# Side-chain requirements for an antibody Fv against the toxin HicA

The site considered here on toxin HicA from Eubacteriales poses a mixed chemical problem: hydrophobic helical residues lie beside an acidic C-terminal stretch. A binder must cover nonpolar surface while providing partners for any carboxylates it takes out of water. All structures and binding effects described here are computed, and none is measured.

Target sequence: MSTFIKFLLRLCRGPISNDISFDDMSRFLKSIGCSMRKKSGGSHRHFKHPDYEKTITLMENTAIRRYQINDVRELLEHLDMCPEEEE

Starting antibody Fv: VH: QVQLVQSGGEVKKPGASVKVSCKASGYRYALLDISWVRQAPGQGLEWMGWIDPARDETKYAQKVQGRVSMTIDTHTSTANMELRSLRSDDTAVYYCAKELRYYSSSGKRIYEVVWGQGTTVTVSS VL: DVVMTQSPLSLPVTLGQPASISCRSSQSVVPSKIHLGLSWFQQRPGQSPRRLIYKNSNRDSGVPDRFSGSGSGTDFTLKISRVEAEDVGVYYCMQESQFPFTFGGGTKVEIK

The predicted pose of the binder on its target:
């Protein structure tokens, strides 16, 4: 199982690890087609996917918070990237 | 828009191997699983197998079991199907296919299947 | 392996008239959340296949509503309410219930 798939599954399924770094998430989001923008000042970083209307906002140099992982999960479900499970 | 682009056609001798690639393009979909289907000249569709690395599942049709290997490279969004010990009855058009299940901008659940253009493999002595 | 038997093998139709294709399985086809059970595919001359119906009766995205699927268990039907010239091709059922997945032998639809 590839590093990409392992990371993807961590994002798609709970329980959510609290040790995901900004660098790891940024790399992942870019690898699936997001572009990153920095607005003036601060540590905020905005990720946009061309097929998704919402913006994912993360904080540089901090661990990824639970609500941010949920925001990424919503993007992934929109993109059909979270494997379905049998009930 | 997601497209599956397959490698070009090949002519092989019996006993050789062939590797058909299938590359997904488009931002919307990572290639997490793929199916392979072939069609001999003038014949119907034949399911060859399915690979899903996320579920750690790989399944092959009995007729090709032991001779076929399927892989997916998620970084390049490329699937590969290798068929070894080729016989004349392996002459066919080989298709990759990906089922998509996603949400539209209006929130509607969408189901569709994307097919590659097909790769003709000819096995002749 | 689950054997899928289609009838008829050849179906000449008049434009604007209904068409009906039967598919029968040797074992019950039971859909799940991951594997959708019974599907119908269309292959126009010289083209890759196209899924029309999944899970017995649901139309794929972009499939016209003149295509409908019905049935359960071992007996399934694809209907075209009003055949158009673009509907010429070969139609296949496929079961996705038990590995290995299997196609029917095909039904050739042509305009008479």
């Amino acid at each position: 199982m590839s590093t990409f798939i392992k990371f993807l599954l961590r994002l798609c399924r709970g329980p959510i690890s609290n040790d995901i770094s900004f660098d790891d998430m940024s790399r992942f989001l870019k690898s699936i087609g997001c572009s990153m923008r920095k607005k003036s000042g601060g540590s905020h970083r905005h990720f946009k996917h061309p097929d998704y209307e919402k913006t994912i906002t993360l904080m540089e140099n901090t661990a990824i918070r639970r609500y941010q992982i949920n925001d990424v999960r919503e993007l992934l479900e929109h993109l059909d990237m979270c494997p379905e499970e049998e009930e | 828009q997601v497209q599956l682009v397959q490698s070009g056609g090949e002519v092989k001798k019996p006993g050789a191997s062939v590797k058909v690639s299938c590359k997904a393009s488009g931002y919307r979909y990572a290639l997490l699983d793929i199916s392979w289907v072939r069609q001999a000249p003038g014949q119907g569709l034949e399911w060859m197998g399915w690979i899903d690395p996320a579920r750690d599942e790989t399944k092959y049709a009995q007729k090709v079991q032991g001779r076929v290997s399927m892989t997916i490279d998620t970084h390049t969004s490329t699937a590969n199907m290798e068929l070894r010990s080729l016989r004349s009855d392996d002459t066919a058009v080989y298709y990759c296919a990906k089922e998509l299940r996603y949400y539209s901008s209006s929130g509607k659940r969408i189901y569709e299947v994307v097919w590659g253009q097909g790769t003709t493999v000819t096995v002749s002595s | 392996d689950v054997v899928m038997t289609q009838s008829p093998l050849s179906l000449p139709v008049t434009l604007g008239q209904p068409a009906s294709i039967s598919c029968r399985s040797s074992q019950s086809v039971v859909p799940s959340k991951i594997h959708l059970g019974l599907s119908w595919f269309q292959q126009r001359p010289g083209q890759s296949p196209r899924r029309l119906i999944y899970k017995n009766s649901n139309r794929d995205s972009g499939v016209p509503d003149r295509f409908s699927g019905s049935g359960s268990g071992t007996d399934f039907t694809l209907k075209i309410s009003r055949v158009e010239a673009e509907d010429v091709g070969v139609y296949y059922c496929m079961q996705e219930s038990q590995f290995p997945f299997t196609f029917g032998g095909g039904t050739k639809v042509e305009i008479k």

Residues are numbered sequentially along each chain. Each design is built from and compared with the working design, the best obtained up to that point.

## CDR-H2 and the loops along the acidic tail

Together, heavy-chain A54V and S104D and light-chain E96Q greatly decrease the binder's predicted affinity. In the starting design, heavy-chain Ala54 rests against target Pro83, heavy-chain Ser104 grazes target His78, and light-chain Glu96 has no persistent contact. The variant cannot be placed reliably on the target, so no new contacts explain the loss.

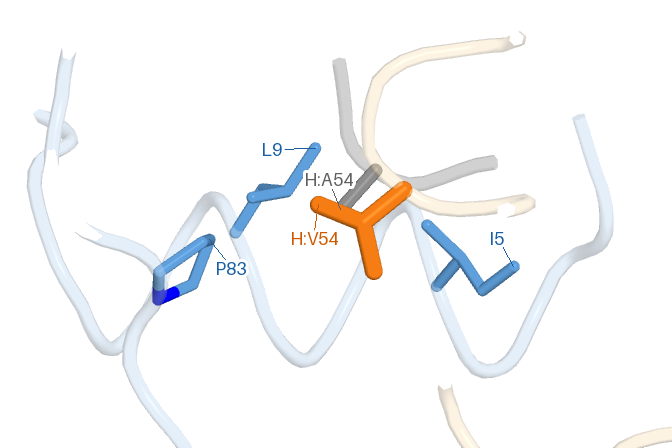
Heavy-chain A54V, with the old side chain in gray, the new one in orange, and target Ile5, Leu9 and Pro83 in blue. Here and below, any dashes link polar atoms that lie close in one sampled model; the text counts only contacts that most of the models share.

One would expect the design with heavy-chain A54I and R101K and light-chain I34R to bind more weakly. Heavy-chain Ile54 reaches target Ile5 and Leu9 as well as Pro83, and light-chain Arg34 pairs with target Glu86. However, heavy-chain Lys101 lacks the arginine's salt bridge to target Glu84 and backbone hydrogen bond to Asp80, and hydrogen bonds to target His78 and Glu86 disappear elsewhere. These losses may outweigh the gains.

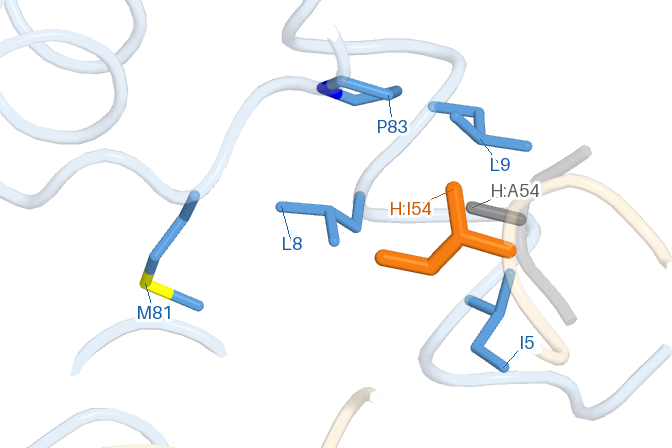
Heavy-chain A54I, with target Ile5, Leu8, Leu9, Met81 and Pro83.

With heavy-chain R101H and light-chain I34H, the modelled binder appears to bind far less tightly. The original residues both engage the target's glutamate-rich tail, and the variant has no dependable binding geometry. Mostly neutral histidine may suit that tail poorly, but the two effects cannot be separated.

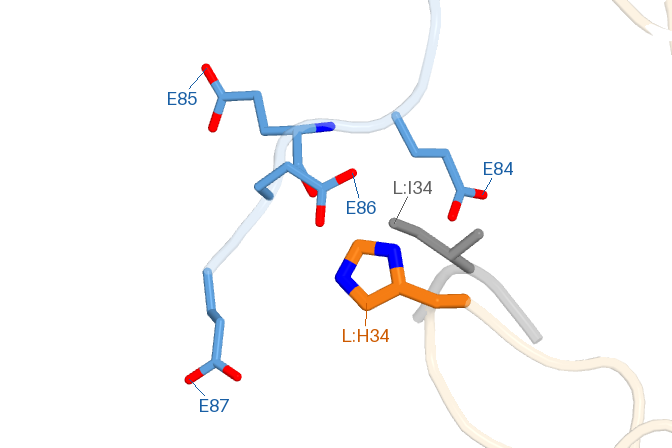
Light-chain I34H, with target Glu84 through Glu87.

The heavy-chain P53T variant loses predicted affinity. Proline lightly brushes target Met1 and Ile5, whereas threonine brushes only Ile5, and heavy-chain Leu32 loses contact with target Met81. Such marginal contacts at position 53 suggest an indirect effect, perhaps through loop shape.

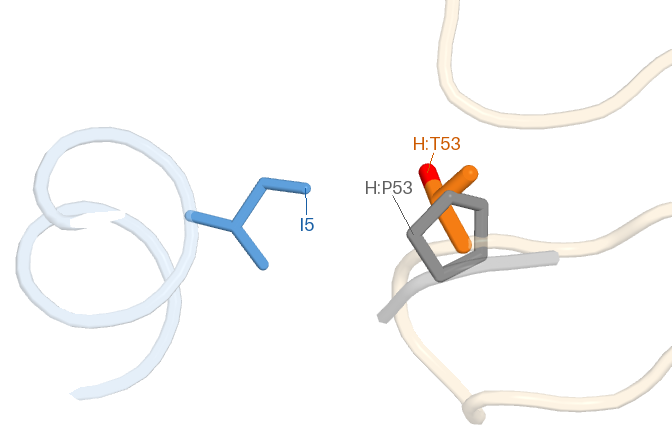
Heavy-chain P53T, with target Ile5.

For heavy-chain R55Y with S104E, computed affinity is greatly diminished. Heavy-chain Arg55 originally hydrogen-bonds to the backbone of target Glu84, and Ser104 skims target His78; the variant's placement is uncertain. Removing a positive charge while adding a negative one plausibly disfavors this acidic site.

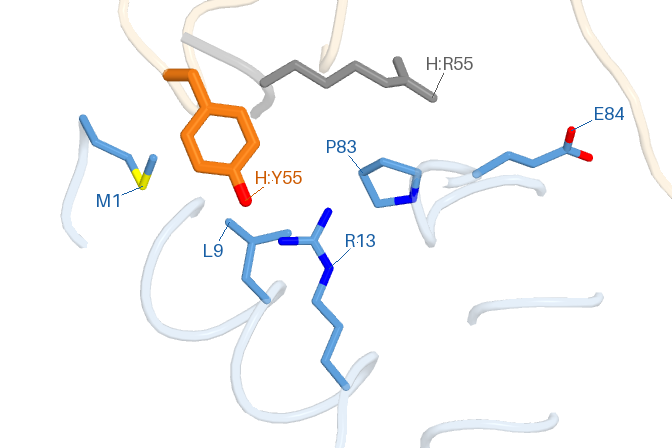
Heavy-chain R55Y overlaid on the earlier design's pose, with target residues including Arg13, Pro83 and Glu84.

If the binder undergoes heavy-chain A54Y, its complex is predicted to form more readily. Alanine contacts only target Pro83, while tyrosine also reaches Leu8 and Leu9. Covering more hydrophobic surface with the ring probably explains the gain, which comes despite light-chain Ile34 losing contact with target Glu84. This variant becomes the working design.

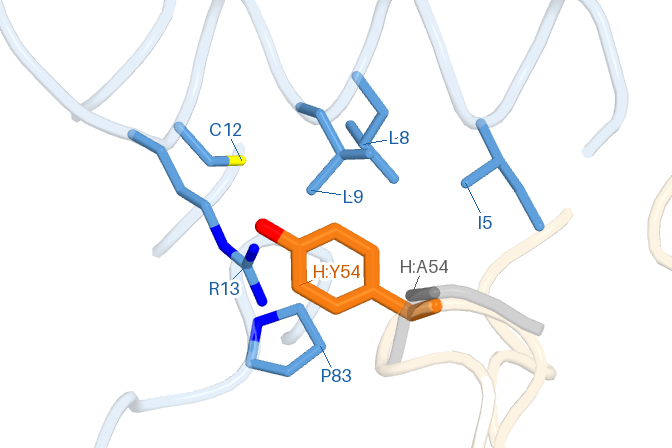
Heavy-chain A54Y, with target residues including Leu8, Leu9 and Pro83.

## CDR-H3 and its neighbors around target Glu77 to Asp80

Combining heavy-chain P53L and Y103N with light-chain I34G does not appreciably alter predicted affinity. Heavy-chain Asn103 keeps the tyrosine's contacts with target Glu77 and His78 and adds a backbone-to-backbone hydrogen bond with Glu77. Heavy-chain Tyr54 gains a hydrogen bond to the backbone of target Met81. Conversely, heavy-chain Leu53 meets target Ile5 more loosely than proline, light-chain Gly34 releases target Glu85 and Glu86, and heavy-chain Leu32 loses hydrophobic contacts. These effects may cancel, and the working design is unchanged.

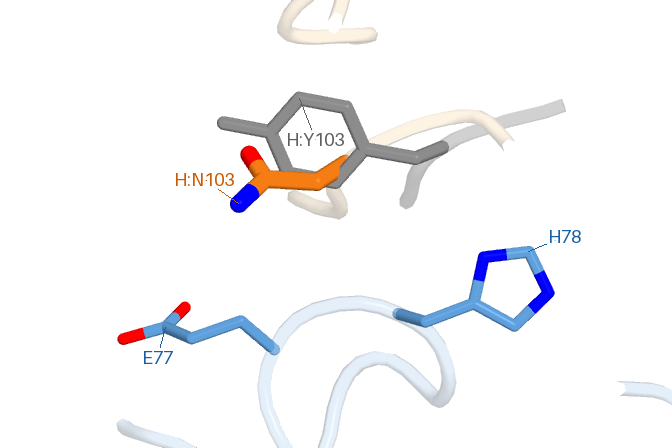
Heavy-chain Y103N, with target Glu77 and His78.

One would expect the heavy-chain P53L, L100S and Y103N variant to bind more tightly than the working design. Heavy-chain Leu53 and Asn103 behave as in the preceding design, while Ser100 hydrogen-bonds to target Asp80, which leucine only grazes. Heavy-chain Tyr27, Tyr29 and Tyr54 also gain contacts with target Gly33, Phe4 and the Met81 backbone, respectively. A hydroxyl is a plausible partner for the carboxylate, although this design does not isolate its contribution. All three substitutions are carried forward.

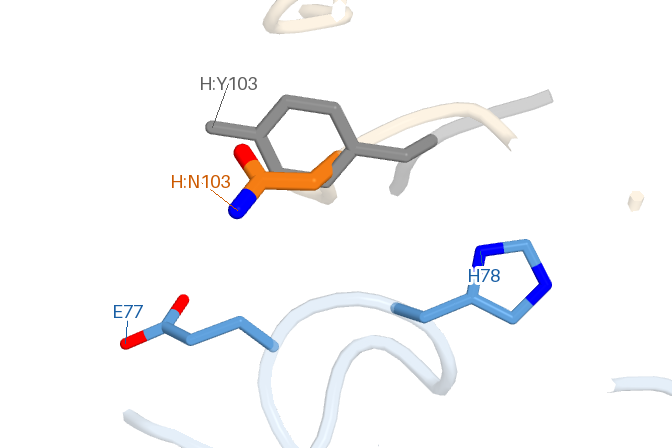
Heavy-chain Y103N, shown beside target Glu77 and His78.

With heavy-chain Y29W, L53Q and S100I, the modelled binder appears to bind much less tightly. Heavy-chain Trp29 exchanges the tyrosine's contacts with target Phe4 and Ser31 for Ile32 and Leu79 through Met81, while Gln53 remains peripheral. Heavy-chain Ile100 touches target Asp80 without the serine's hydrogen bond, and Asn103 disengages from target Glu77. A new salt bridge from heavy-chain Lys98 to target Asp80 apparently cannot offset this rearrangement.

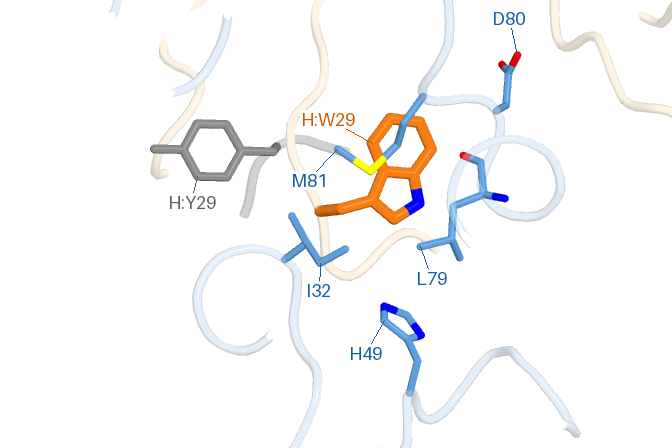
Heavy-chain Y29W, with the old binder overlaid on the new pose and target Ile32, His49 and Leu79 through Met81.

The heavy-chain Y54D, S100H and Y102K variant loses a great deal of predicted affinity. In the working design, heavy-chain Tyr54 engages target Met81 and Pro83, while Ser100 and Tyr102 meet target Asp80. No reliable complex emerges for the variant. Aspartate probably suits the nonpolar patch poorly, but any of the substitutions could contribute.

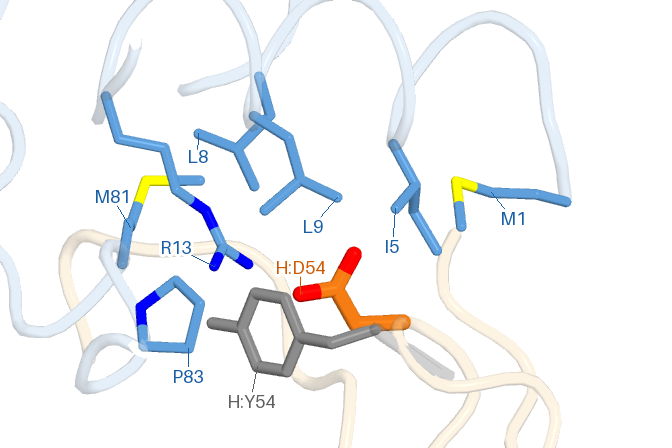
Heavy-chain Y54D overlaid on the earlier design's pose, with target residues including Leu8, Leu9, Met81 and Pro83.

For heavy-chain S105Q, computed affinity is essentially retained. Serine only skims target Glu53 and His78, whereas the longer glutamine lies against both and hydrogen-bonds to His78. The added contacts bring no evident benefit, perhaps because ordering and desolvating a flexible amide has a cost. Serine is kept.

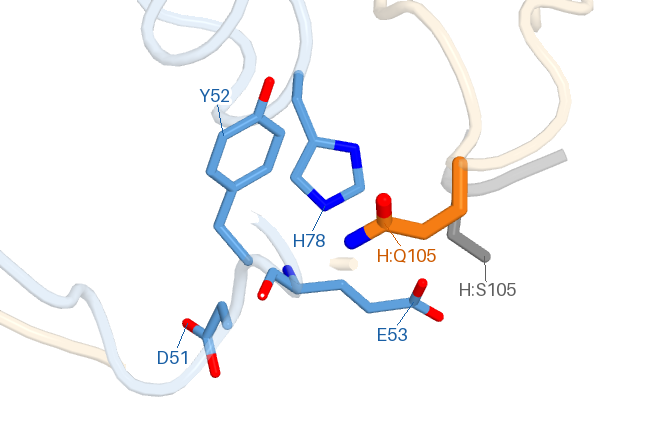
Heavy-chain S105Q, with target Asp51, Tyr52, Glu53 and His78.

## CDR-H1, CDR-L1 and the CDR-H3 contacts

If the binder undergoes heavy-chain Y29S, its complex is predicted to form far less readily. Tyrosine sits against target Phe4 and Ser31, while serine makes no lasting contact. Neighboring heavy-chain Tyr27 shifts from target Gly33 to Asp51, and heavy-chain Arg28 picks up target Asp51 and Leu79. This single substitution suggests that the tyrosine ring helps seat the whole loop.

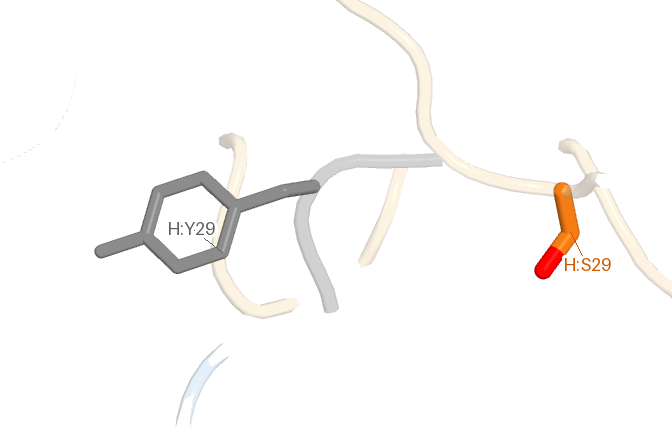
Heavy-chain Y29S, with the old binder overlaid on the new pose and no target residue near enough to draw.

Together, heavy-chain D33N and light-chain V30K increase the binder's predicted affinity. Neither position steadily touches the target before or after, but heavy-chain Lys98 gains a salt bridge with target Asp80, and heavy-chain Arg28 settles against target Ser31. Both substitutions make the binder more positive, which may favor the acidic site, though their shares are unresolved. Both enter the working design.

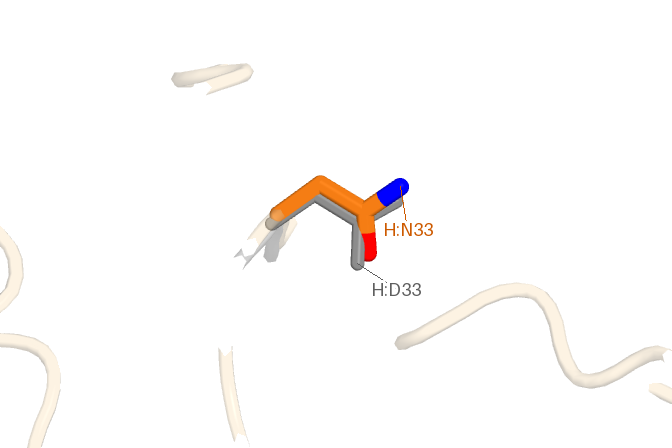
Heavy-chain D33N, with no target residue near enough to draw.

One would expect the heavy-chain N103Y reversion to bind more weakly. Both residues make the same contacts with target Glu77 and His78, so local interactions do not explain the difference; elsewhere, heavy-chain Arg28 loses target Ser31. The isolated reversion supports asparagine in this background, and it is kept.

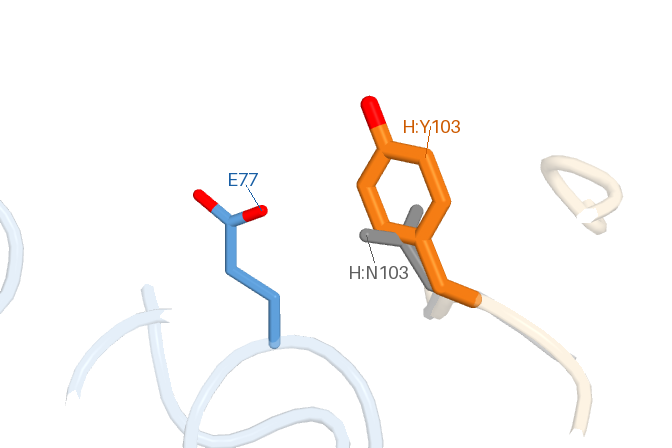
Heavy-chain N103Y, with target Glu77.

With light-chain I34G, the modelled binder appears to bind about as tightly. Isoleucine by now only brushes target Glu86, as does glycine, so the side chain seems dispensable here. The working design keeps isoleucine.

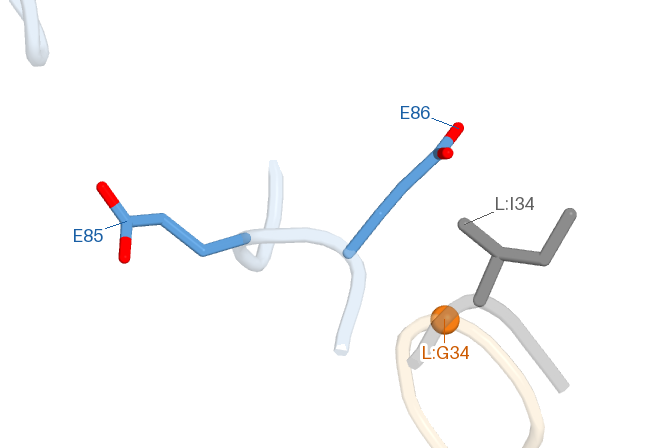
Light-chain I34G, with target Glu85 and Glu86.

The heavy-chain R28I and Y29V variant loses predicted affinity by a large margin. Heavy-chain Ile28 gives up target Ser31 and scarcely reaches Ile32 and Gly33. Heavy-chain Val29 meets target Met81 instead of Phe4 and Ser31, and heavy-chain Tyr27 again moves to target Asp51. The resemblance to Y29S suggests that losing the tyrosine displaces the loop, although R28I may contribute.

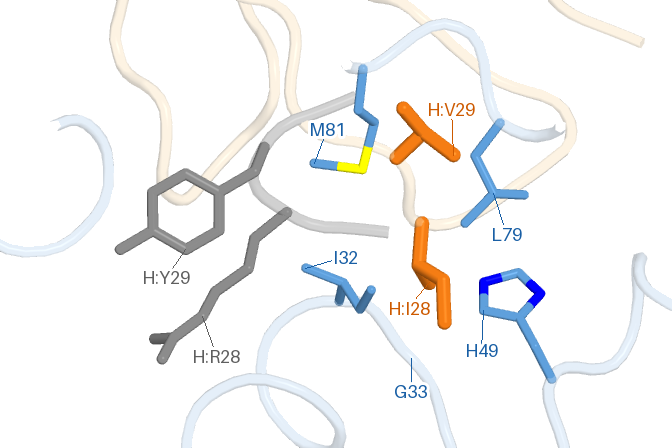
Heavy-chain R28I and Y29V, with the old binder overlaid on the new pose and target residues including Ile32, Gly33 and Met81.

For heavy-chain R101N, computed affinity is about that of the working design. Asparagine preserves the backbone hydrogen bond to target Asp80 and replaces the salt bridge to target Glu84 with a hydrogen bond. A neutral amide thus seems sufficient in this background, but the substitution is not adopted.

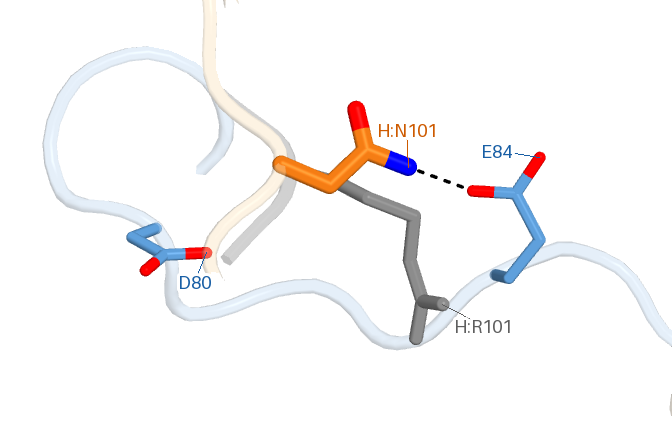
Heavy-chain R101N, with target Asp80 and Glu84.

## The assembled interface

The best design overall carries heavy-chain D33N, P53L, A54Y, L100S and Y103N with light-chain V30K. It is predicted to bind far better than the starting Fv, and its interface is modelled with confidence.

Final sequence: VH: QVQLVQSGGEVKKPGASVKVSCKASGYRYALLNISWVRQAPGQGLEWMGWIDLYRDETKYAQKVQGRVSMTIDTHTSTANMELRSLRSDDTAVYYCAKESRYNSSSGKRIYEVVWGQGTTVTVSS VL: DVVMTQSPLSLPVTLGQPASISCRSSQSVKPSKIHLGLSWFQQRPGQSPRRLIYKNSNRDSGVPDRFSGSGSGTDFTLKISRVEAEDVGVYYCMQESQFPFTFGGGTKVEIK

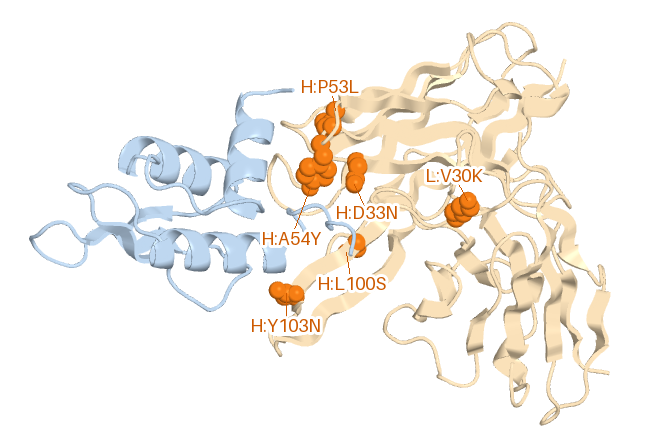
The whole final complex, with the target in pale blue, the binder in pale orange and side chains that differ from the start as orange spheres.

The predictions favor an interface carried mainly by the heavy chain, with tyrosines on the nonpolar surfaces: Tyr29 against target Phe4 and Ser31, and Tyr54 against target Met81 and Pro83. Along the acidic stretch they favor hydrogen-bonding and basic residues. Heavy-chain Lys98 and Ser100 meet target Asp80, heavy-chain Asn103 lies along target Glu77 and His78, and heavy-chain Arg109 pairs with target Glu77 and Glu84. Heavy-chain position 101 accepts arginine or asparagine, and a more positive charge near the interface may help even without direct contact.

The predictions disfavor replacing heavy-chain Tyr29 or putting threonine at heavy-chain position 53. Added acidic residues also merit caution, although they occur only alongside other substitutions. Heavy-chain position 105 and light-chain position 34 tolerate the single substitutions tried, and extra contacts alone do not ensure higher predicted affinity.